A tryptophan on a helix, with arginines close on either side, is the landmark of this site on a bacterial rhodanese domain-containing protein. The binder is an antibody Fv, with residues numbered sequentially along each chain rather than by an antibody convention.

Target sequence: MNILNWLPFGKVPEITVKQLNKTIDHVQILDVRTALEFRQSHIKGAINLPITQFNSAHIAKLNLDPTRPVVTICLSAHRSIPATRQLNKMNFNASQLQGGMREWWRRDQPCVKGD

Starting design: VH: QVQLTESGPGLVAPSQSLSITCTVSGFSSISYFDHWVRQPPGKGLEWLVVIWPDGAADYNSALKSRLSISKDNSKSQVFLKMNSLQTDDTAMYYCARRDGRIYWGQGTTLTVSS VL: DIELTQSPATLSVTPGDSVSLSCRASQSIGDALHWYQQKSHESPRLLIKYTDTLESGIPSRFSGSGSGTDFTLSINSVETEDFGMYFCQQSYSDTYTFGGGTKLEIK

Backbone model:
Amino acid sequence: MNILNWLPFGKVPEITVKQLNKTIDHVQILDVRTALEFRQSHIKGAINLPITQFNSAHIAKLNLDPTRPVVTICLSAHRSIPATRQLNKMNFNASQLQGGMREWWRRDQPCVKGD
Amino acid sequence: QVQLTESGPGLVAPSQSLSITCTVSGFSSISYFDHWVRQPPGKGLEWLVVIWPDGAADYNSALKSRLSISKDNSKSQVFLKMNSLQTDDTAMYYCARRDGRIYWGQGTTLTVSS
Amino acid sequence: DIELTQSPATLSVTPGDSVSLSCRASQSIGDALHWYQQKSHESPRLLIKYTDTLESGIPSRFSGSGSGTDFTLSINSVETEDFGMYFCQQSYSDTYTFGGGTKLEIK
């Protein structure tokens, strides 16, 4: 059993806020925070799938485009580690946002509310 | 224009607790976050705490056991509490808000003395 | 915690001189280094965010450079209003820290 793939530590591919902004129209953003966290403040166009519901069946229902990169978001880039691993195991090109939503806020990046 | 005003007790005895309030006027967005920073007389700046848009906080690691931050959005107020005060907690205490740019209060002086 | 070491502690110059202030981090912090000015009896004023980005309203004579562990604030042609304290600050870790400061004073 490869239980380490679900732990919120270790290395996964990352992109920075600067890199995400350069490619934002070309990526799919997957926010793995709780629905409450997402509704308070999130990146425009992001899809919410909380980490507690993050499995292949729920991912399949999102109809993600396998030819487009996926960027995973959590609060501080910990919960998005296992999500990024799962997506890459499913042959997506996934990276997490370095520093998560904390870094997005620190860099004064635009946010929206709601679903 | 955004204005921040700190208010606190001014003088406190050792071992007591500090409670300071930051009152913010003239502003709202959905993604601001707030800091507390202190400056002992004649010394540099020391960051204390941040409170994020979702209410989570991160604390100065050396002071974490003595600090707490909270906010009341309906009153546009941010609160700092510090326990077990000692004379070396004497400083100017500032609040600051980041929302597109950073806004600072003018600070309030705390003196810890018997 | 990430330690920031500023040098020199004091820099004495004549208005019109160009100067550079140094900040060194105890570990790599990417670009997450910011510069503040503080004049006597005033609140801190953010000059530069994220190494090289001027905060709104800051004169273009201020500039920042560096990466990783070594960062520089440059002031091209110092004005009389520029004298005061300068602090660097990192936001790379969850526990922010400031440097000890550089005093810019008139020669």

All structures, and all verdicts on whether binding rises, falls or holds, come from computation rather than measurement. Each round makes one replacement in the template, meaning the best design so far. Binder residues are marked heavy-chain or light-chain.

## Round 1: light-chain Y96F

Q: Which is predicted to bind the target more strongly, the Y96F variant or the template?

A: The variant appears stronger. In CDR-L3, light-chain Tyr96 hydrogen-bonds to target Arg106, whereas phenylalanine, lacking the hydroxyl, simply rests against it. Elsewhere, light-chain Lys49 loses its salt bridge to target Asp108. These losses do not explain a gain, though the hydroxyl may cost more to bury than its bond repays. Y96F joins the template.

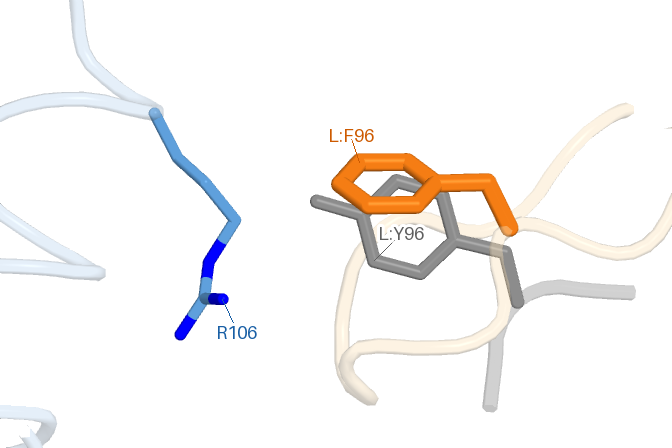
Light-chain Y96F beside target Arg106, with the old side chain in gray, the new one in orange and the target in blue. Throughout, dashed lines are the polar contacts of just the one model drawn; the discussion ignores those that don't recur across predictions.

## Round 2: heavy-chain D54N

Q: Is the D54N variant expected to bind better than the template, worse, or the same?

A: Far worse, by prediction. Heavy-chain Asp54, in CDR-H2, lies against target Trp105 and near the similarly negative Glu37. Asparagine should ease that repulsion, yet the variant cannot be placed reliably on the target. The contacts offer no explanation, and the aspartate stays.

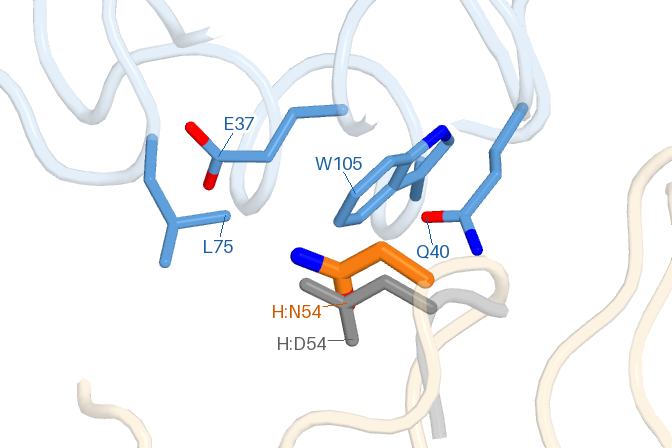
Heavy-chain D54N with target Glu37, Gln40, Leu75 and Trp105.

## Round 3: heavy-chain S31G

Q: Is S31G likely to reinforce the interaction with the target?

A: No, it is likely left as is. Heavy-chain Ser31, in CDR-H1, sits against target Cys111, while glycine only grazes Cys111 and Trp105. The serine side chain seems to contribute little, but removing it gains nothing, so the template is unchanged.

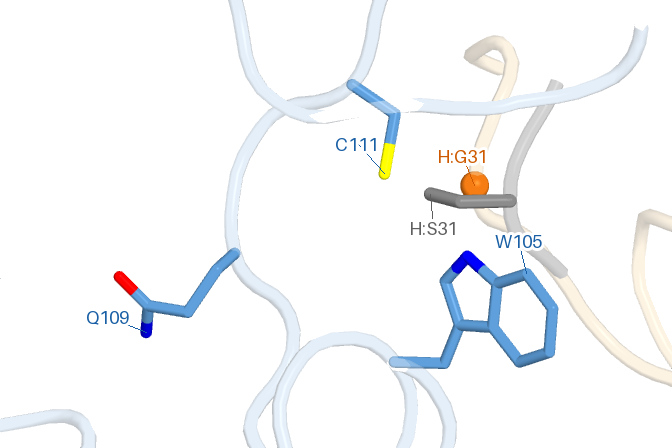
Heavy-chain S31G with target Trp105, Gln109 and Cys111.

## Round 4: heavy-chain D58E

Q: Would swapping the template for the D58E variant improve predicted binding?

A: No, it is a lateral change. At heavy-chain position 58 in CDR-H2, aspartate and glutamate both form a salt bridge with target Arg102. The long, flexible arginine can presumably meet an acid of either length. The template keeps aspartate.

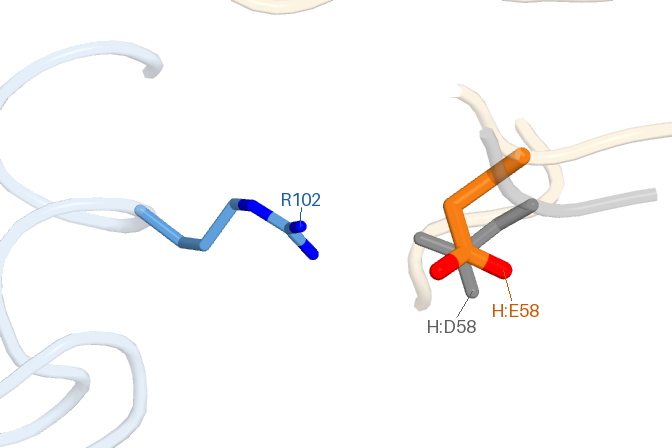
Heavy-chain D58E with target Arg102.

## Round 5: heavy-chain P53F

Q: What is the expected binding outcome of P53F relative to the template?

A: Binding is likely to be severely impaired. Heavy-chain Pro53, in CDR-H2, nestles against target Trp105, and with phenylalanine no dependable bound arrangement emerges. An aromatic ring can suit a tryptophan neighbour, but this one may be too large, and it gives up proline's restraint on the backbone. Proline stays.

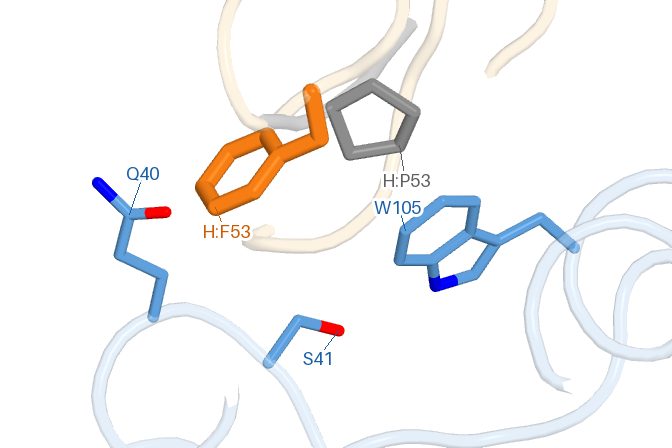
Heavy-chain P53F with target Gln40, Ser41 and Trp105.

## Round 6: light-chain Y50G

Q: Between the Y50G variant and the template, which is the stronger predicted binder?

A: The template, by a wide margin. Light-chain Tyr50, in CDR-L2, lies along target Arg107 and hydrogen-bonds to the backbone of Arg106. Glycine can do neither, and the variant's placement becomes uncertain. Losing the ring, the hydroxyl or both could be responsible, since this replacement removes them together.

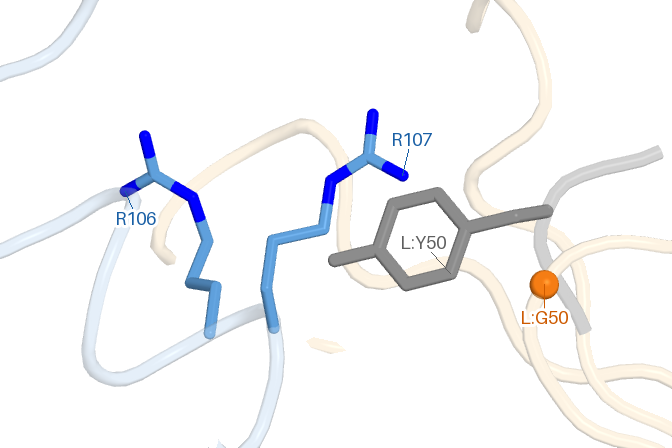
Light-chain Y50G with target Arg106 and Arg107.

## Round 7: heavy-chain P53M

Q: Is predicted binding better, worse or the same with P53M?

A: Much worse. Proline's contact with target Trp105 again gives way to a complex that cannot be modelled with confidence. Methionine is more pliable than phenylalanine, yet fares similarly, suggesting that heavy-chain position 53 needs proline's compactness, its rigidity or both. The template stands.

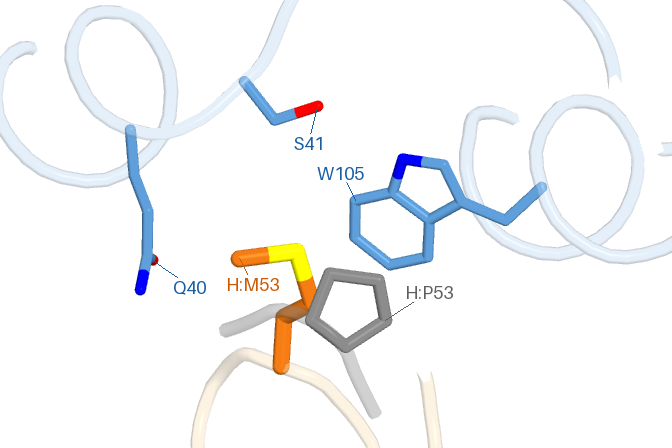
Heavy-chain P53M with target Gln40, Ser41 and Trp105.

## Round 8: heavy-chain F33L

Q: Is the interaction likely to be strengthened by F33L?

A: Yes, likely strengthened. Heavy-chain Phe33, in CDR-H1, touches target Trp105 and Arg106, while leucine keeps only the tryptophan contact. A smaller hydrophobic side chain may fit Trp105 more comfortably and leave Arg106 room for its other partners. F33L is carried forward alongside light-chain Y96F.

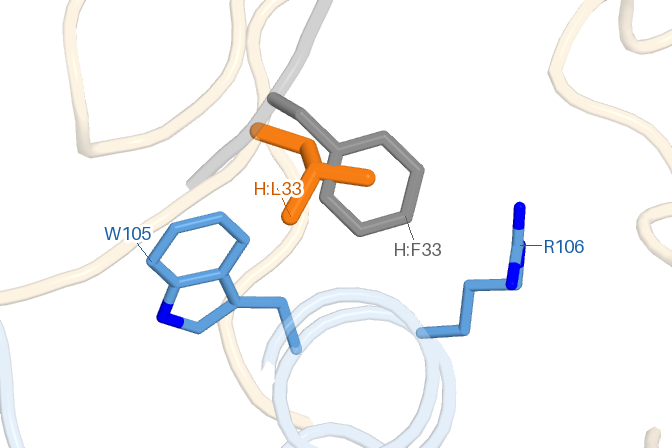
Heavy-chain F33L with target Trp105 and Arg106.

## Round 9: heavy-chain S29G

Q: Would adopting the S29G variant give a better predicted binder?

A: No, it is a sideways step. Neither serine nor glycine at heavy-chain position 29, in CDR-H1, makes lasting contact with the target. Any added loop flexibility appears not to matter, and serine is retained.

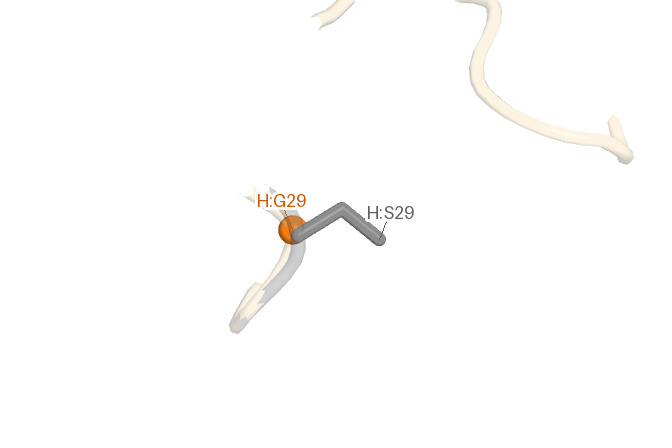
Heavy-chain S29G, with no target residue close enough to draw.

## Round 10: heavy-chain D54A

Q: How is D54A expected to bind compared with the template?

A: Likely far more weakly. Alanine preserves the contact of heavy-chain Asp54 with target Trp105 and removes the negative charge near Glu37, while light-chain Asp94 picks up contact with target Arg102. None of that accounts for the drop. As asparagine also fares badly, the carboxylate may have another role, perhaps in shaping CDR-H2. Aspartate stays.

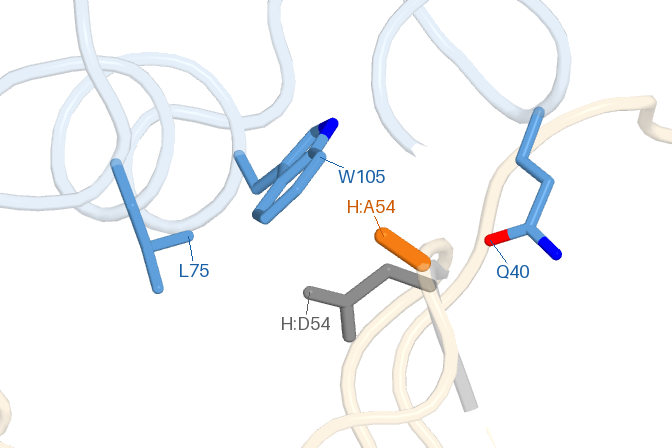
Heavy-chain D54A with target Gln40, Leu75 and Trp105.

## Round 11: heavy-chain G100P

Q: Which ranks higher for predicted binding, the G100P variant or the template?

A: Neither; they look equivalent. Heavy-chain Gly100, in CDR-H3, just brushes target Asp108, and proline presses more fully against it. A nonpolar ring has little to offer a carboxylate, which may be why the closer contact earns nothing. Glycine remains.

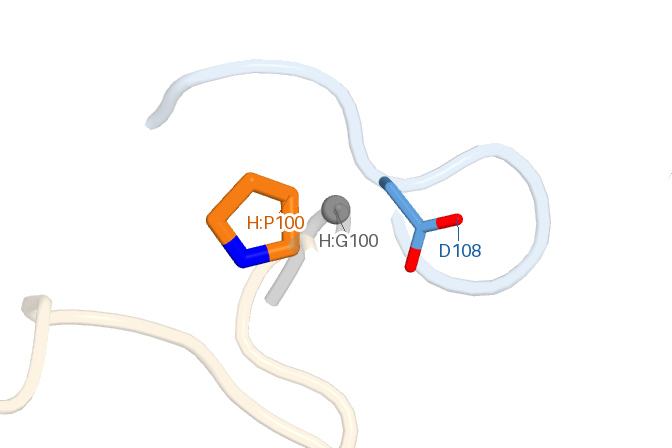
Heavy-chain G100P with target Asp108.

## Round 12: light-chain S91E

Q: Should we expect the S91E variant to bind better, worse or the same?

A: About the same, as computed. Light-chain Ser91, in CDR-L3, hydrogen-bonds through its backbone to target Arg106. Glutamate leans on that arginine instead, without forming a salt bridge. Elsewhere, light-chain Tyr50 gains packing against Arg106, and heavy-chain Ser31 loses a hydrogen bond to target Ser41. The changes may cancel, and the template keeps serine.

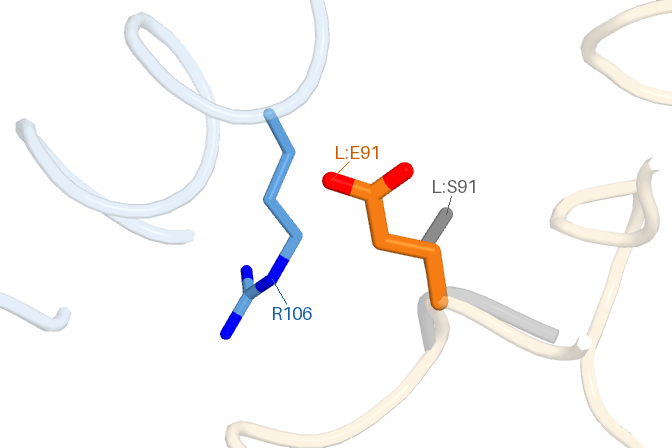
Light-chain S91E with target Arg106.

## Round 13: light-chain Y50F

Q: Is Y50F likely to tighten the hold on the target?

A: No, the hold is likely unchanged. At light-chain position 50, phenylalanine gives up the hydrogen bond to the target's Arg106 backbone but still lies along Arg107. Set beside the heavy loss with glycine, this points to the ring as the important part, since a flat aromatic face suits arginine. Tyrosine stays in the template.

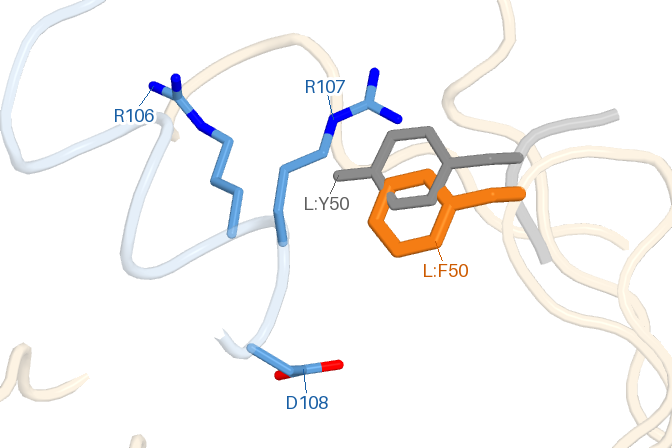
Light-chain Y50F with target Arg106, Arg107 and Asp108.

## Round 14: heavy-chain R98K

Q: Would moving to the R98K variant improve on the template's predicted binding?

A: No, the two come out about level. In CDR-H3, lysine reproduces both the packing and the salt bridge of heavy-chain Arg98 with target Asp108, so either positive side chain seems adequate. Heavy-chain Ile30 loses touch with target Val112, and heavy-chain Ser31 loses its hydrogen bond to target Ser41, at no evident cost. Arginine is kept.

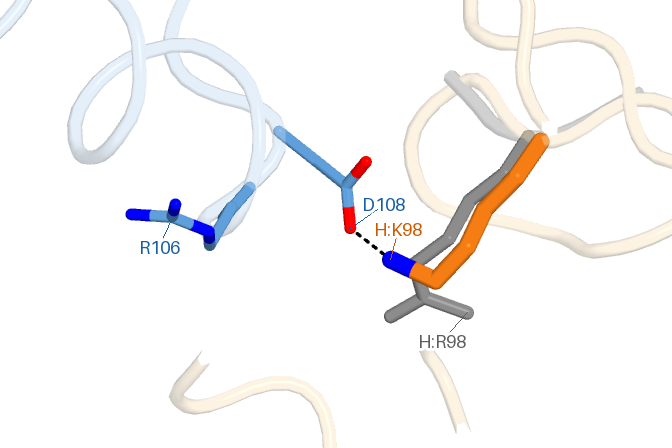
Heavy-chain R98K with target Arg106 and Asp108.

## Round 15: heavy-chain D54N

Q: What outcome is expected for D54N now that the template carries heavy-chain F33L?

A: Binding is likely impaired, though less drastically than in round 2. This time asparagine is modelled against target Trp105, as heavy-chain Asp54 is, and without the charge near Glu37. The contacts again leave the loss unexplained, but matching aspartate's shape appears insufficient. The template is unchanged.

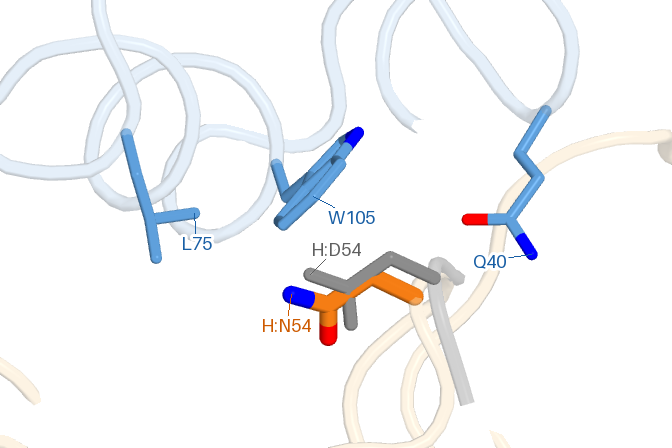
Heavy-chain D54N with target Gln40, Leu75 and Trp105.

## Round 16: heavy-chain D99I

Q: Which should bind more strongly, the D99I variant or the template?

A: The template is predicted to be stronger. Heavy-chain Asp99, in CDR-H3, makes only glancing contact with target Asp108, as does isoleucine. The contacts do not separate them, but a bulky, beta-branched side chain may constrain this short loop unfavorably. The replacement is dropped.

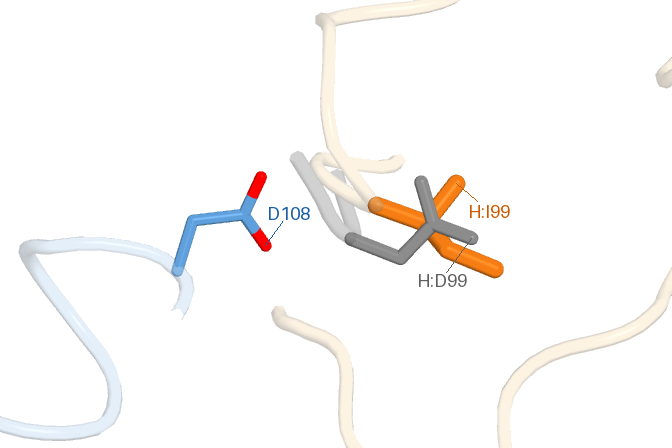
Heavy-chain D99I with target Asp108.

## Round 17: heavy-chain D99G

Q: Does the D99G variant come out better, worse or the same in predicted binding?

A: Better. Glycine at heavy-chain position 99, like aspartate, only skims target Asp108. Removing the charge is unlikely to be the whole reason, since isoleucine does that too. More plausibly, glycine lets the loop settle against the target, and in this design the backbone of neighbouring heavy-chain Gly100 hydrogen-bonds to Asp108. D99G joins the template.

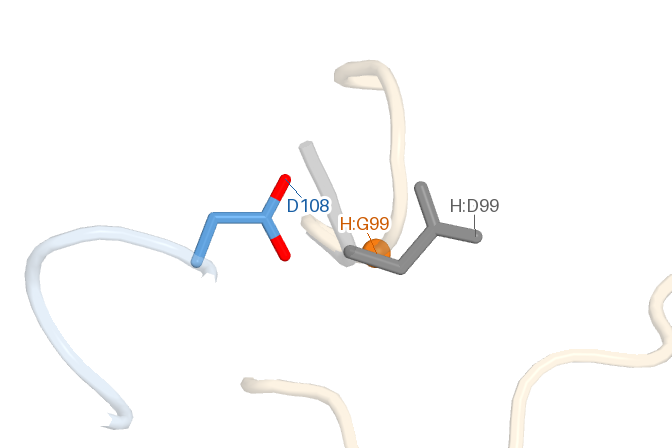
Heavy-chain D99G with target Asp108.

## The resulting design

The best design overall combines light-chain Y96F with heavy-chain F33L and D99G. It is predicted to bind far better than the starting design, and its interface is modelled with confidence.

Final sequence: VH: QVQLTESGPGLVAPSQSLSITCTVSGFSSISYLDHWVRQPPGKGLEWLVVIWPDGAADYNSALKSRLSISKDNSKSQVFLKMNSLQTDDTAMYYCARRGGRIYWGQGTTLTVSS VL: DIELTQSPATLSVTPGDSVSLSCRASQSIGDALHWYQQKSHESPRLLIKYTDTLESGIPSRFSGSGSGTDFTLSINSVETEDFGMYFCQQSYSDTFTFGGGTKLEIK

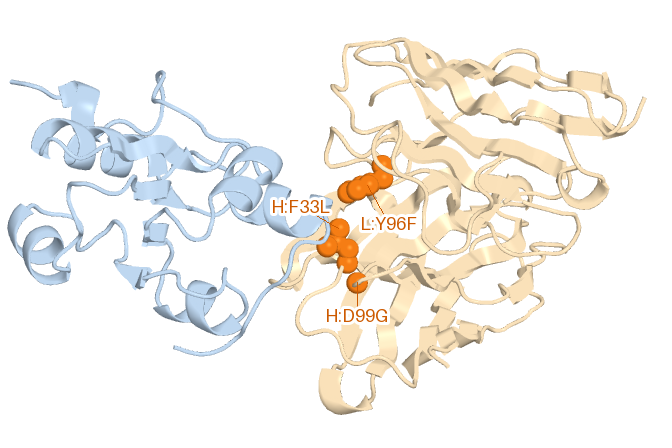
The whole final complex, with the target in pale blue, the binder in pale orange and the side chains that differ from the start as orange spheres.

## What this target wants

The predictions favor a close hydrophobic fit around target Trp105, supplied by heavy-chain Leu33, Pro53 and Trp52, the last of which was never varied. Heavy-chain Asp54 also touches Trp105 and is preferred over asparagine or alanine, for reasons the contacts do not reveal.

Around that core, the modelled interface pairs opposite charges. Target Arg102 meets heavy-chain Asp58, where glutamate also serves. Light-chain Asp94 bridges to target Arg102 and Arg106, and light-chain Asp31 to Arg107, though neither acid was varied. Target Asp108 takes arginine or lysine at heavy-chain position 98. The predictions also favor an aromatic ring at light-chain position 50 against target Arg107, phenylalanine over tyrosine at light-chain position 96, and glycine at heavy-chain position 99.

They argue against larger side chains at heavy-chain position 53, neutralizing heavy-chain Asp54, isoleucine at heavy-chain position 99 and stripping the ring from light-chain position 50. Heavy-chain positions 29, 31 and 100 and light-chain position 91 tolerate the replacements tried, with no predicted gain.